User: How can a small helical protein grip a loop-rich site where aromatic rings and cysteines lie beside charged side chains? It has to cover the greasy surfaces without stranding polar groups away from water. The target is a DUF4920 domain-containing protein from Flavobacteriaceae.

Target sequence: MKKLLLLPILLMFLACGQQNSTEEKKDPIEQSTESPSEEKELSILTDDQFGESFQNKEIKKAEDMLKIYQDLSLGDTLQVQFQSQVQSVCAKKGCWMKLDLPEDMNVHVTFKDYGFFVPKDSKGHEMVVEGRAFIEETDVETLKHYAEDAGESEEDIAAITSPEMNYRFIAEGARAVK

Starting 66-residue minibinder: GREERREELIYQFKQALGLAKQGSKEGFALGFYLILYLFEVFPENEEVRRLFDEFFDWIDEYNAQQ

Structure prediction before any mutation:
């Protein structure tokens, strides 16, 4: 296990261009519908509270949150409430999402202890999350390994010459803004 | 190649999941990261898709019991 530094797995979700193209590739041949008893997948249209409930306090907007991330140091965390639009969400289970920031940046959000998820149809809706903000860095060699695993060309892999800085958030709760 | 890498990661995931089911926090953390990585990189592989569904079904049951 020594060669898999698993922290960077989450970072691939930030750069890959397929994050928003959730196809209708839901296998229509499978019972694309879940079993009837588990039929009620979350939907942003009918569910608006995920994880622990929280009272609104000082909710940071995307511009302020970008400045906060730019001022964080590796290893530091900040408990905060943050509101932005959902840029993309994990198409299978809603187990991560990306929230918009200015300057074509985003925040990769996961959920505390994986004890709850968000609706797969959340893209484009506004969310408030409460939890911990922090930053991560993925070095060049790890990025190249990810590109190799993804089947990228030798030319594209060789073009990877600088590390990535990633903005992260572990949400204890999330709420859709209606 | 890429297929050998996939099979190695699947093997590691199955080991981590076994440890997680025995209560290992480290096994749980590793299993979670491995299945998310496998699903992102090899989304068309049938075994990866099946393992993904089984893992999250197990997590849903685990969370329901606390």
């Amino acid at each position: 296990m020594k060669k898999l530094l698993l922290l960077p797995i989450l970072l691939m979700f930030l750069a890959c261009g397929q994050q928003n193209s959730t196809e209708e590739k839901k296998d229509p041949i499978e019972q694309s519908t879940e079993s009837p008893s588990e039929e009620k997948e979350l939907s942003i249209l009918t569910d608006d509270q995920f994880g622990e409930s929280f009272q609104n306090k000082e909710i940071k907007k995307a511009e302020d949150m970008l400045k906060i991330y730019q001022d964080l140091s590796l290893g530091d965390t900040l408990q905060v409430q943050f509101q932005s639009q959902v840029q993309s969400v994990c198409a299978k289970k809603g187990c991560w999402m990306k929230l918009d920031l200015p300057e074509d940046m985003n925040v990769h959000v996961t959920f505390k202890d994986y004890g709850f998820f968000v609706p797969k149809d959340s893209k484009g809706h506004e969310m408030v999350v409460e939890g911990r903000a922090f930053i991560e860095e993925t070095d060049v060699e790890t990025l190249k390994h990810y590109a190799e695993d993804a089947g990228e060309s030798e030319e594209d892999i060789a073009a990877i010459t600088s590390p990535e800085m990633n903005y992260r958030f572990i949400a204890e709760g999330a709420r859709a803004v209606k | 190649g890429r297929e050998e890498r996939r099979e190695e990661l699947i093997y590691q995931f199955k080991q981590a999941l076994g440890l997680a089911k025995q209560g290992s926090k480290e096994g749980f953390a590793l299993g979670f990261y491995l299945i998310l990585y496998l699903f992102e990189v090899f989304p068309e592989n049938e075994e990866v898709r099946r393992l993904f569904d089984e893992f999250f079904d197990w997590i849903d049951e685990y969370n329901a019991q606390q």

Advisor: Each mutation can be judged against the best design so far. All structures and binding effects here are computed, not measured, and may be mistaken.

User: The starting binder has no reliably modelled pose, so its contacts are unknown. Should we avoid L to T at position 36, in helix 2, together with R to N at position 49, in helix 3?

Advisor: No, predicted binding improves greatly, and both mutations carry forward. Binder T36 rests against target W96, and binder N49 hydrogen-bonds to target K92. Threonine may fit better beside the ring, and removing arginine may ease repulsion from the lysine, but their contributions cannot be separated.

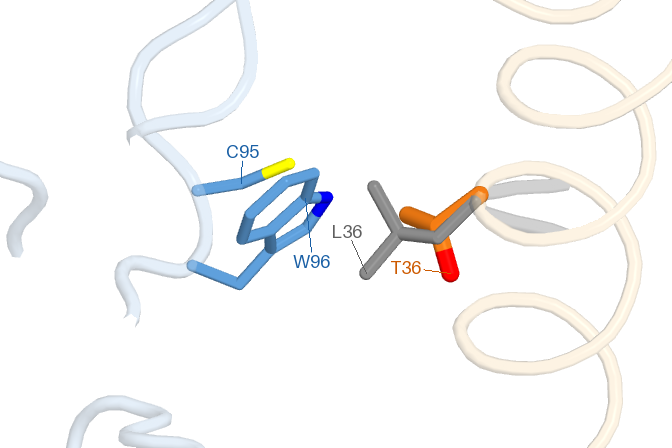
L to T at position 36, with the old side chain gray, the new one orange, and target C95 and W96 blue. Here and below, any dashes link polar atoms that lie close in one sampled model; only those that persist from model to model count as bonds in the text.

User: Binder Q12 in helix 1 and F42 in a loop make no lasting target contact. Would Q to E at position 12 plus F to Y at position 42 leave binding unaffected?

Advisor: Yes, essentially, in the prediction, so neither is kept. The pose shifts, but binder E12 finds no partner and binder Y42 only grazes target D149.

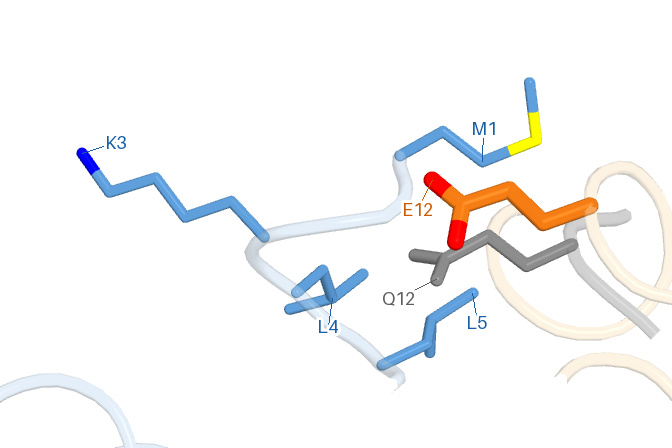
Q to E at position 12, with target M1, K3, L4 and L5.

User: What does Y in place of that same unengaged glutamine, Q to Y at position 12, do to the strength of the complex?

Advisor: Nothing notable is predicted, and glutamine stays. Although the binder moves, even this large ring makes no steady contact, suggesting that the position lies outside the interface.

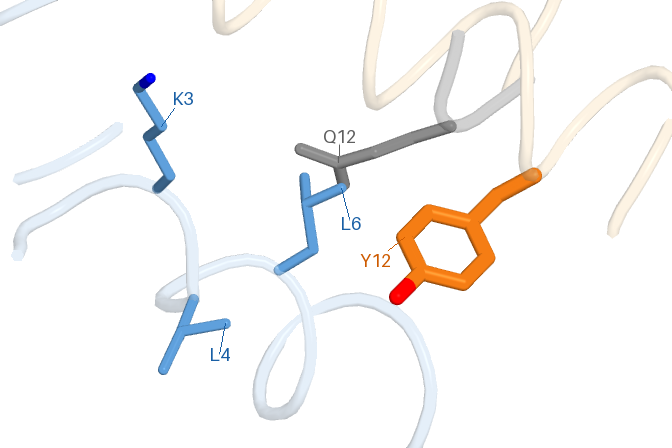
Q to Y at position 12, with target K3, L4 and L6.

User: Binder A29, in helix 2, just brushes target Y114. Is A to L at position 29 likely to be harmful?

Advisor: Yes, predicted binding falls, so alanine stays. Leucine packs against target Y114, but the pose changes. The extra bulk may gain that contact at the expense of the overall fit.

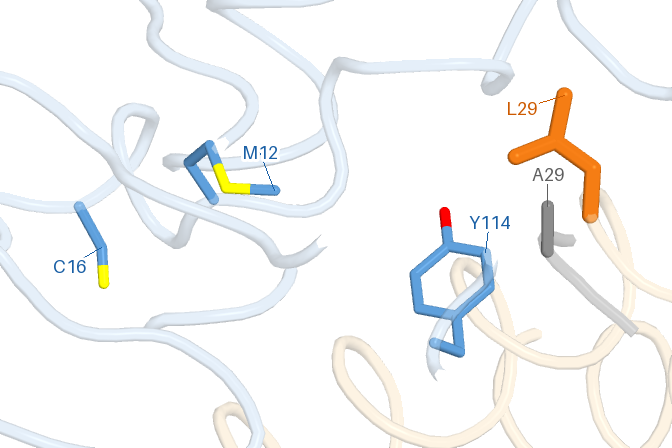
A to L at position 29, with target M12, C16 and Y114.

User: Binder R2, in helix 1, hydrogen-bonds to the backbone of target D149. Up, down, or flat: binding after R to A at position 2?

Advisor: Flat, as modelled, and the mutation is set aside. Alanine loses the contact, while a shift brings binder Y33 onto target F13. That packing may compensate, or a bond so near the chain's end may be worth little.

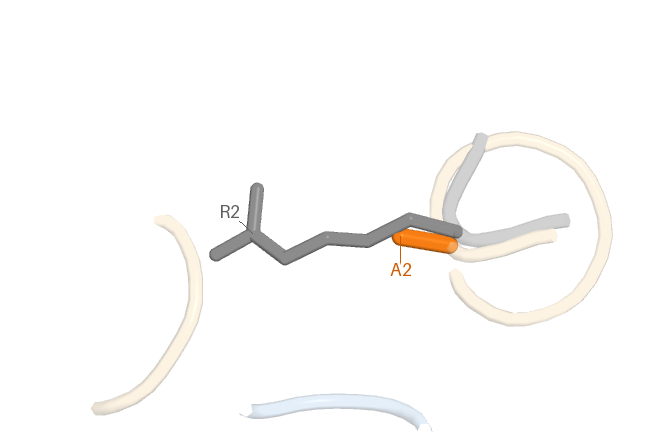
R to A at position 2, with no target residue close enough to draw.

User: Binder F32, in helix 2, lies against target C95 and Y114. With F to W at position 32, should we expect improvement?

Advisor: No, expect a decline, so phenylalanine remains. Tryptophan keeps both contacts and adds target W96 and T110. Binder Y37 also reaches target M12, but binder F52 leaves target C90. The larger ring seems to force a less favorable seating.

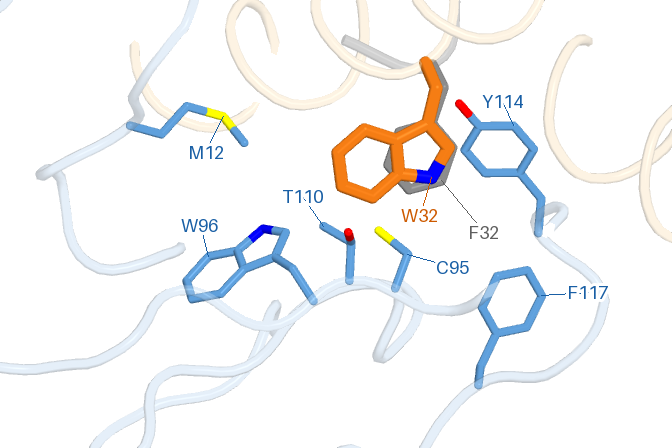
F to W at position 32, with target C95, W96, T110 and Y114.

User: Binder E8, in helix 1, has no steady partner on the target. Should E to I at position 8 be avoided?

Advisor: Not necessarily; it is predicted to be neutral, and is not adopted. Isoleucine is equally unengaged. In the shifted pose binder Y33 meets target L11, with no evident benefit.

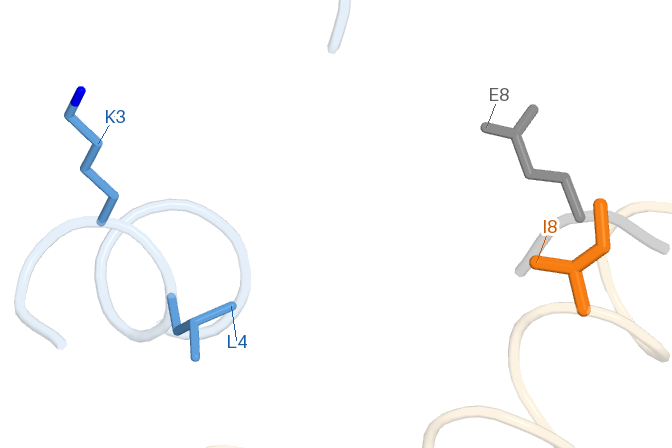
E to I at position 8, with target K3 and L4.

User: Binder T36 sits against target W96. Is it true that T to Y at position 36 would leave binding unaffected?

Advisor: No, predicted binding drops sharply, and threonine stays. Tyrosine contacts target C95 and hydrogen-bonds to its backbone, but binder F32 loses that cysteine, and binder F52 loses target C90 and K93. The long side chain probably displaces its neighbors, costing more than a hydrogen bond repays.

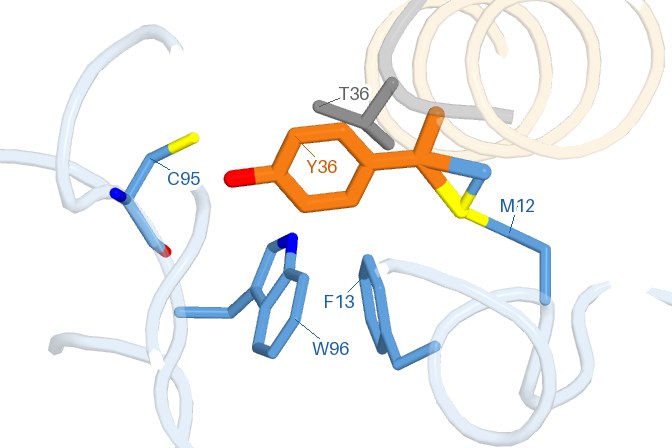
T to Y at position 36, with target M12, F13, C95 and W96.

User: Binder E40, in helix 2, has no steady contact at this step, while binder N49 hydrogen-bonds to target K92. What do E to D at position 40 and N to D at position 49 do to the complex?

Advisor: They weaken it greatly in the prediction, and both are dropped. Binder D40 skims target W96, binder D49 forms a salt bridge with target K92, and binder F52 slips off target C90. These contacts do not clearly explain the loss, though pulling short acidic side chains out of water can be costly.

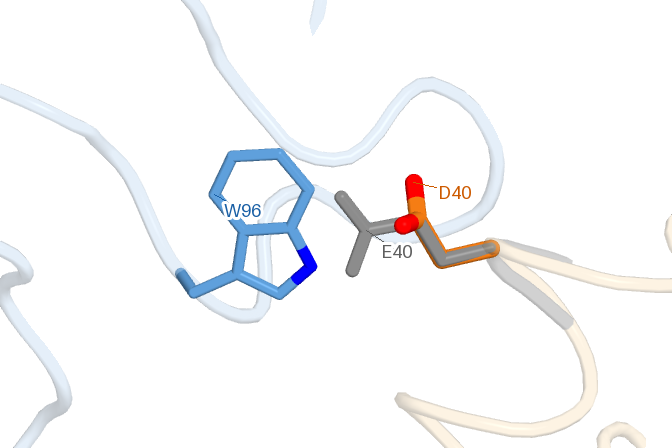
E to D at position 40, with target W96.

User: Binder A64, in helix 3, makes no lasting target contact. Is A to K at position 64 likely to be harmful?

Advisor: No, it is computed to be neutral, and alanine stays. Lysine forms a salt bridge with target E39 as binder F52 moves off target C90. The two may offset each other, or both may matter little.

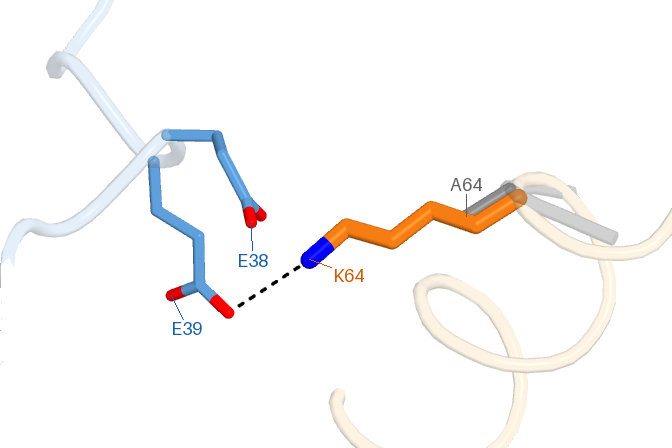
A to K at position 64, with target E38 and E39.

User: Binder F28, in helix 2, leans on target Y114. Up, down, or flat after F to I at position 28?

Advisor: Up, by prediction, and this becomes the best design so far. Isoleucine still meets target Y114, while binder F32, Y33 and I59 gain target T110, L10 and Y114, respectively. Binder D60 loses its salt bridge to target K93, and binder N63 its hydrogen bond to the target's Y114 backbone. The smaller, branched side chain may let the surrounding hydrophobic surface settle closer.

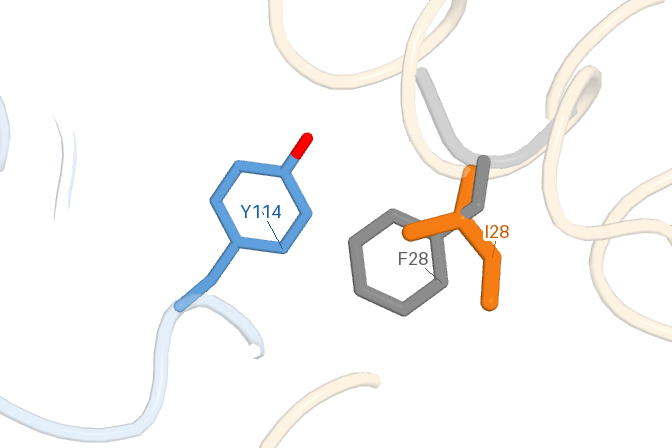
F to I at position 28, with target Y114.

User: Binder T36 contacts target W96, and binder F56, in helix 3, covers target K93, C95 and F117. Should we expect improvement from T to V at position 36 with F to Y at position 56?

Advisor: No, expect a steep decline; neither is kept. Valine hardly reaches target W96, and tyrosine holds target K93 and F117 but loses C95. Binder F32 trades target C95 for F117, and binder R5 and I28 lose target H145 and Y114, although binder E40 gains a hydrogen bond to target W96. Either removing one hydroxyl or adding the other could be upsetting the fit.

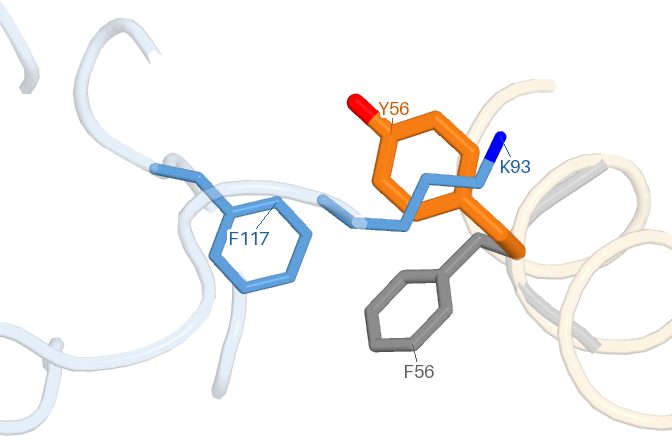
F to Y at position 56, with target K93 and F117.

User: In helix 3, binder F52 lies against target K92, K93 and C95, and binder D53 forms a salt bridge with that K92. Should F to Y at position 52 with D to N at position 53 be avoided?

Advisor: Yes, predicted binding falls a long way, and both are rejected. Tyrosine keeps the lysines but loses the cysteine, while asparagine only grazes target K92. Binder F32, T36 and I59 also lose packing, despite new contacts for binder A29, D60 and N63. The missing charge, the added hydroxyl or both may be responsible.

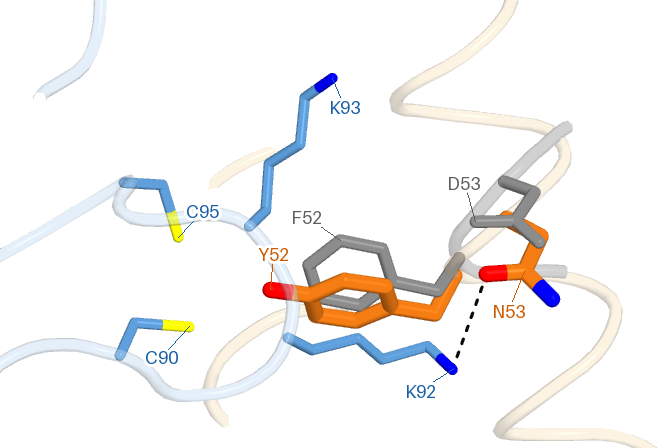
F to Y at position 52 and D to N at position 53, with target C90, K92, K93 and C95.

User: Binder I59, in helix 3, touches target Y114. Would I to L at position 59 leave binding unaffected?

Advisor: Yes, essentially, as modelled, so isoleucine stays. Leucine meets the same ring, suggesting that either shape serves. Binder N63 regains its bond to the target's Y114 backbone, while binder Y33 leaves target L10.

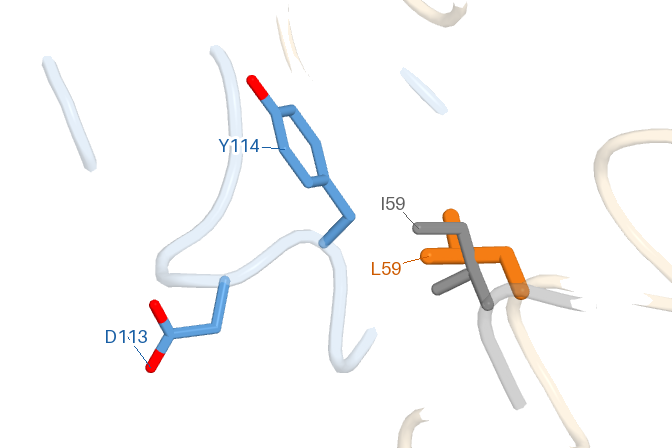
I to L at position 59, with target D113 and Y114.

User: Binder I28 contacts target Y114, and binder F32 spans target C95, T110 and Y114. What do I to L at position 28 and F to Y at position 32 do to the complex?

Advisor: They are predicted to weaken it, and are not kept. Both retain their partners, and tyrosine adds a hydrogen bond to the target's C95 backbone. However, the pose shifts and binder N63 loses its bond to the target's D113 backbone. The contacts do not reveal which mutation is at fault.

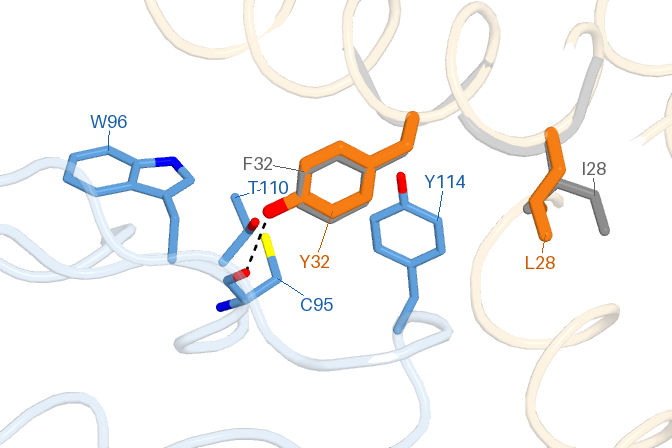
I to L at position 28 and F to Y at position 32, with target C95, W96, T110 and Y114.

User: Binder D53 pairs with target K92. Is D to Q at position 53 alone likely to be harmful?

Advisor: Yes, computed binding weakens, and aspartate stays. The binder shifts and glutamine makes no steady contact, which suggests that a neutral amide cannot replace the negative charge facing this lysine.

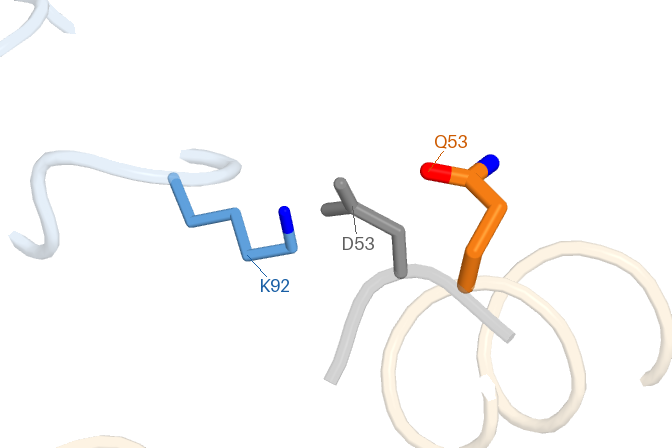
D to Q at position 53, with target K92.

User: Binder F32 covers target C95, T110 and Y114, and binder F56 covers target K93, C95 and F117. Up, down, or flat after F to L at position 32 with F to V at position 56?

Advisor: Far down, in the prediction, so both rings remain. Leucine loses target T110, and valine reaches only target K93. Binder R5, F52 and I59 lose packing as well, while binder A29, D60 and N63 gain contacts. The smaller pair probably leaves the surface around target C95 underfilled.

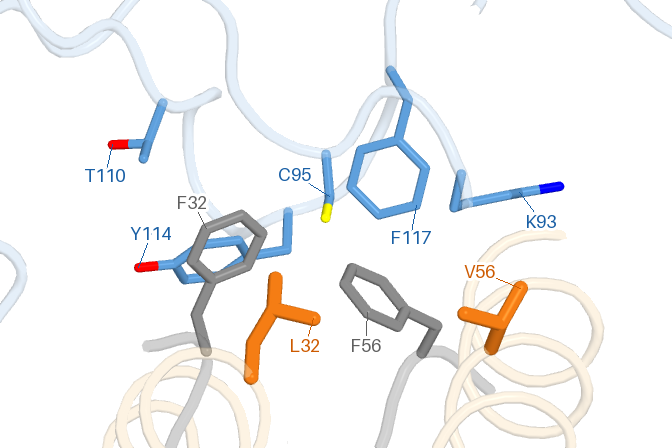
F to L at position 32 and F to V at position 56, with target K93, C95, T110, Y114 and F117.

User: Which design comes out best overall?

Advisor: The one combining L to T at position 36, R to N at position 49 and F to I at position 28. It is predicted to bind far better than the start, with a confidently modelled interface.

Its sequence: GREERREELIYQFKQALGLAKQGSKEGIALGFYLITYLFEVFPENEEVNRLFDEFFDWIDEYNAQQ

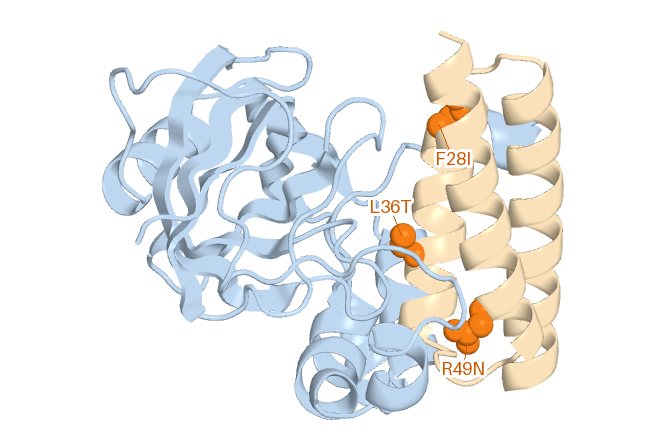
The whole final complex, with the target pale blue, the binder pale orange, and side chains that differ from the start as orange spheres.

User: What does this target want from a binder?

Advisor: The predictions favor phenylalanines at binder positions 32, 52 and 56, gathered around target C95. Beside them, they favor compact side chains: isoleucine at 28 and isoleucine or leucine at 59 against target Y114, alanine at 29, and threonine at 36 against target W96. Target K92 is best served by aspartate at binder position 53, alongside asparagine at 49, though that position never changes alone. Binder R5 and Y37 add polar contacts to target D149, of untested importance.

The predictions disfavor extra bulk at binder positions 29, 32 and 36, loss of the charge at 53, and combinations that shrink the central phenylalanines or turn them into tyrosines. Mutations at binder positions 2, 8, 12, 42 and 64 make little difference. An added hydrogen bond or salt bridge is not expected to help when it disturbs the central packing.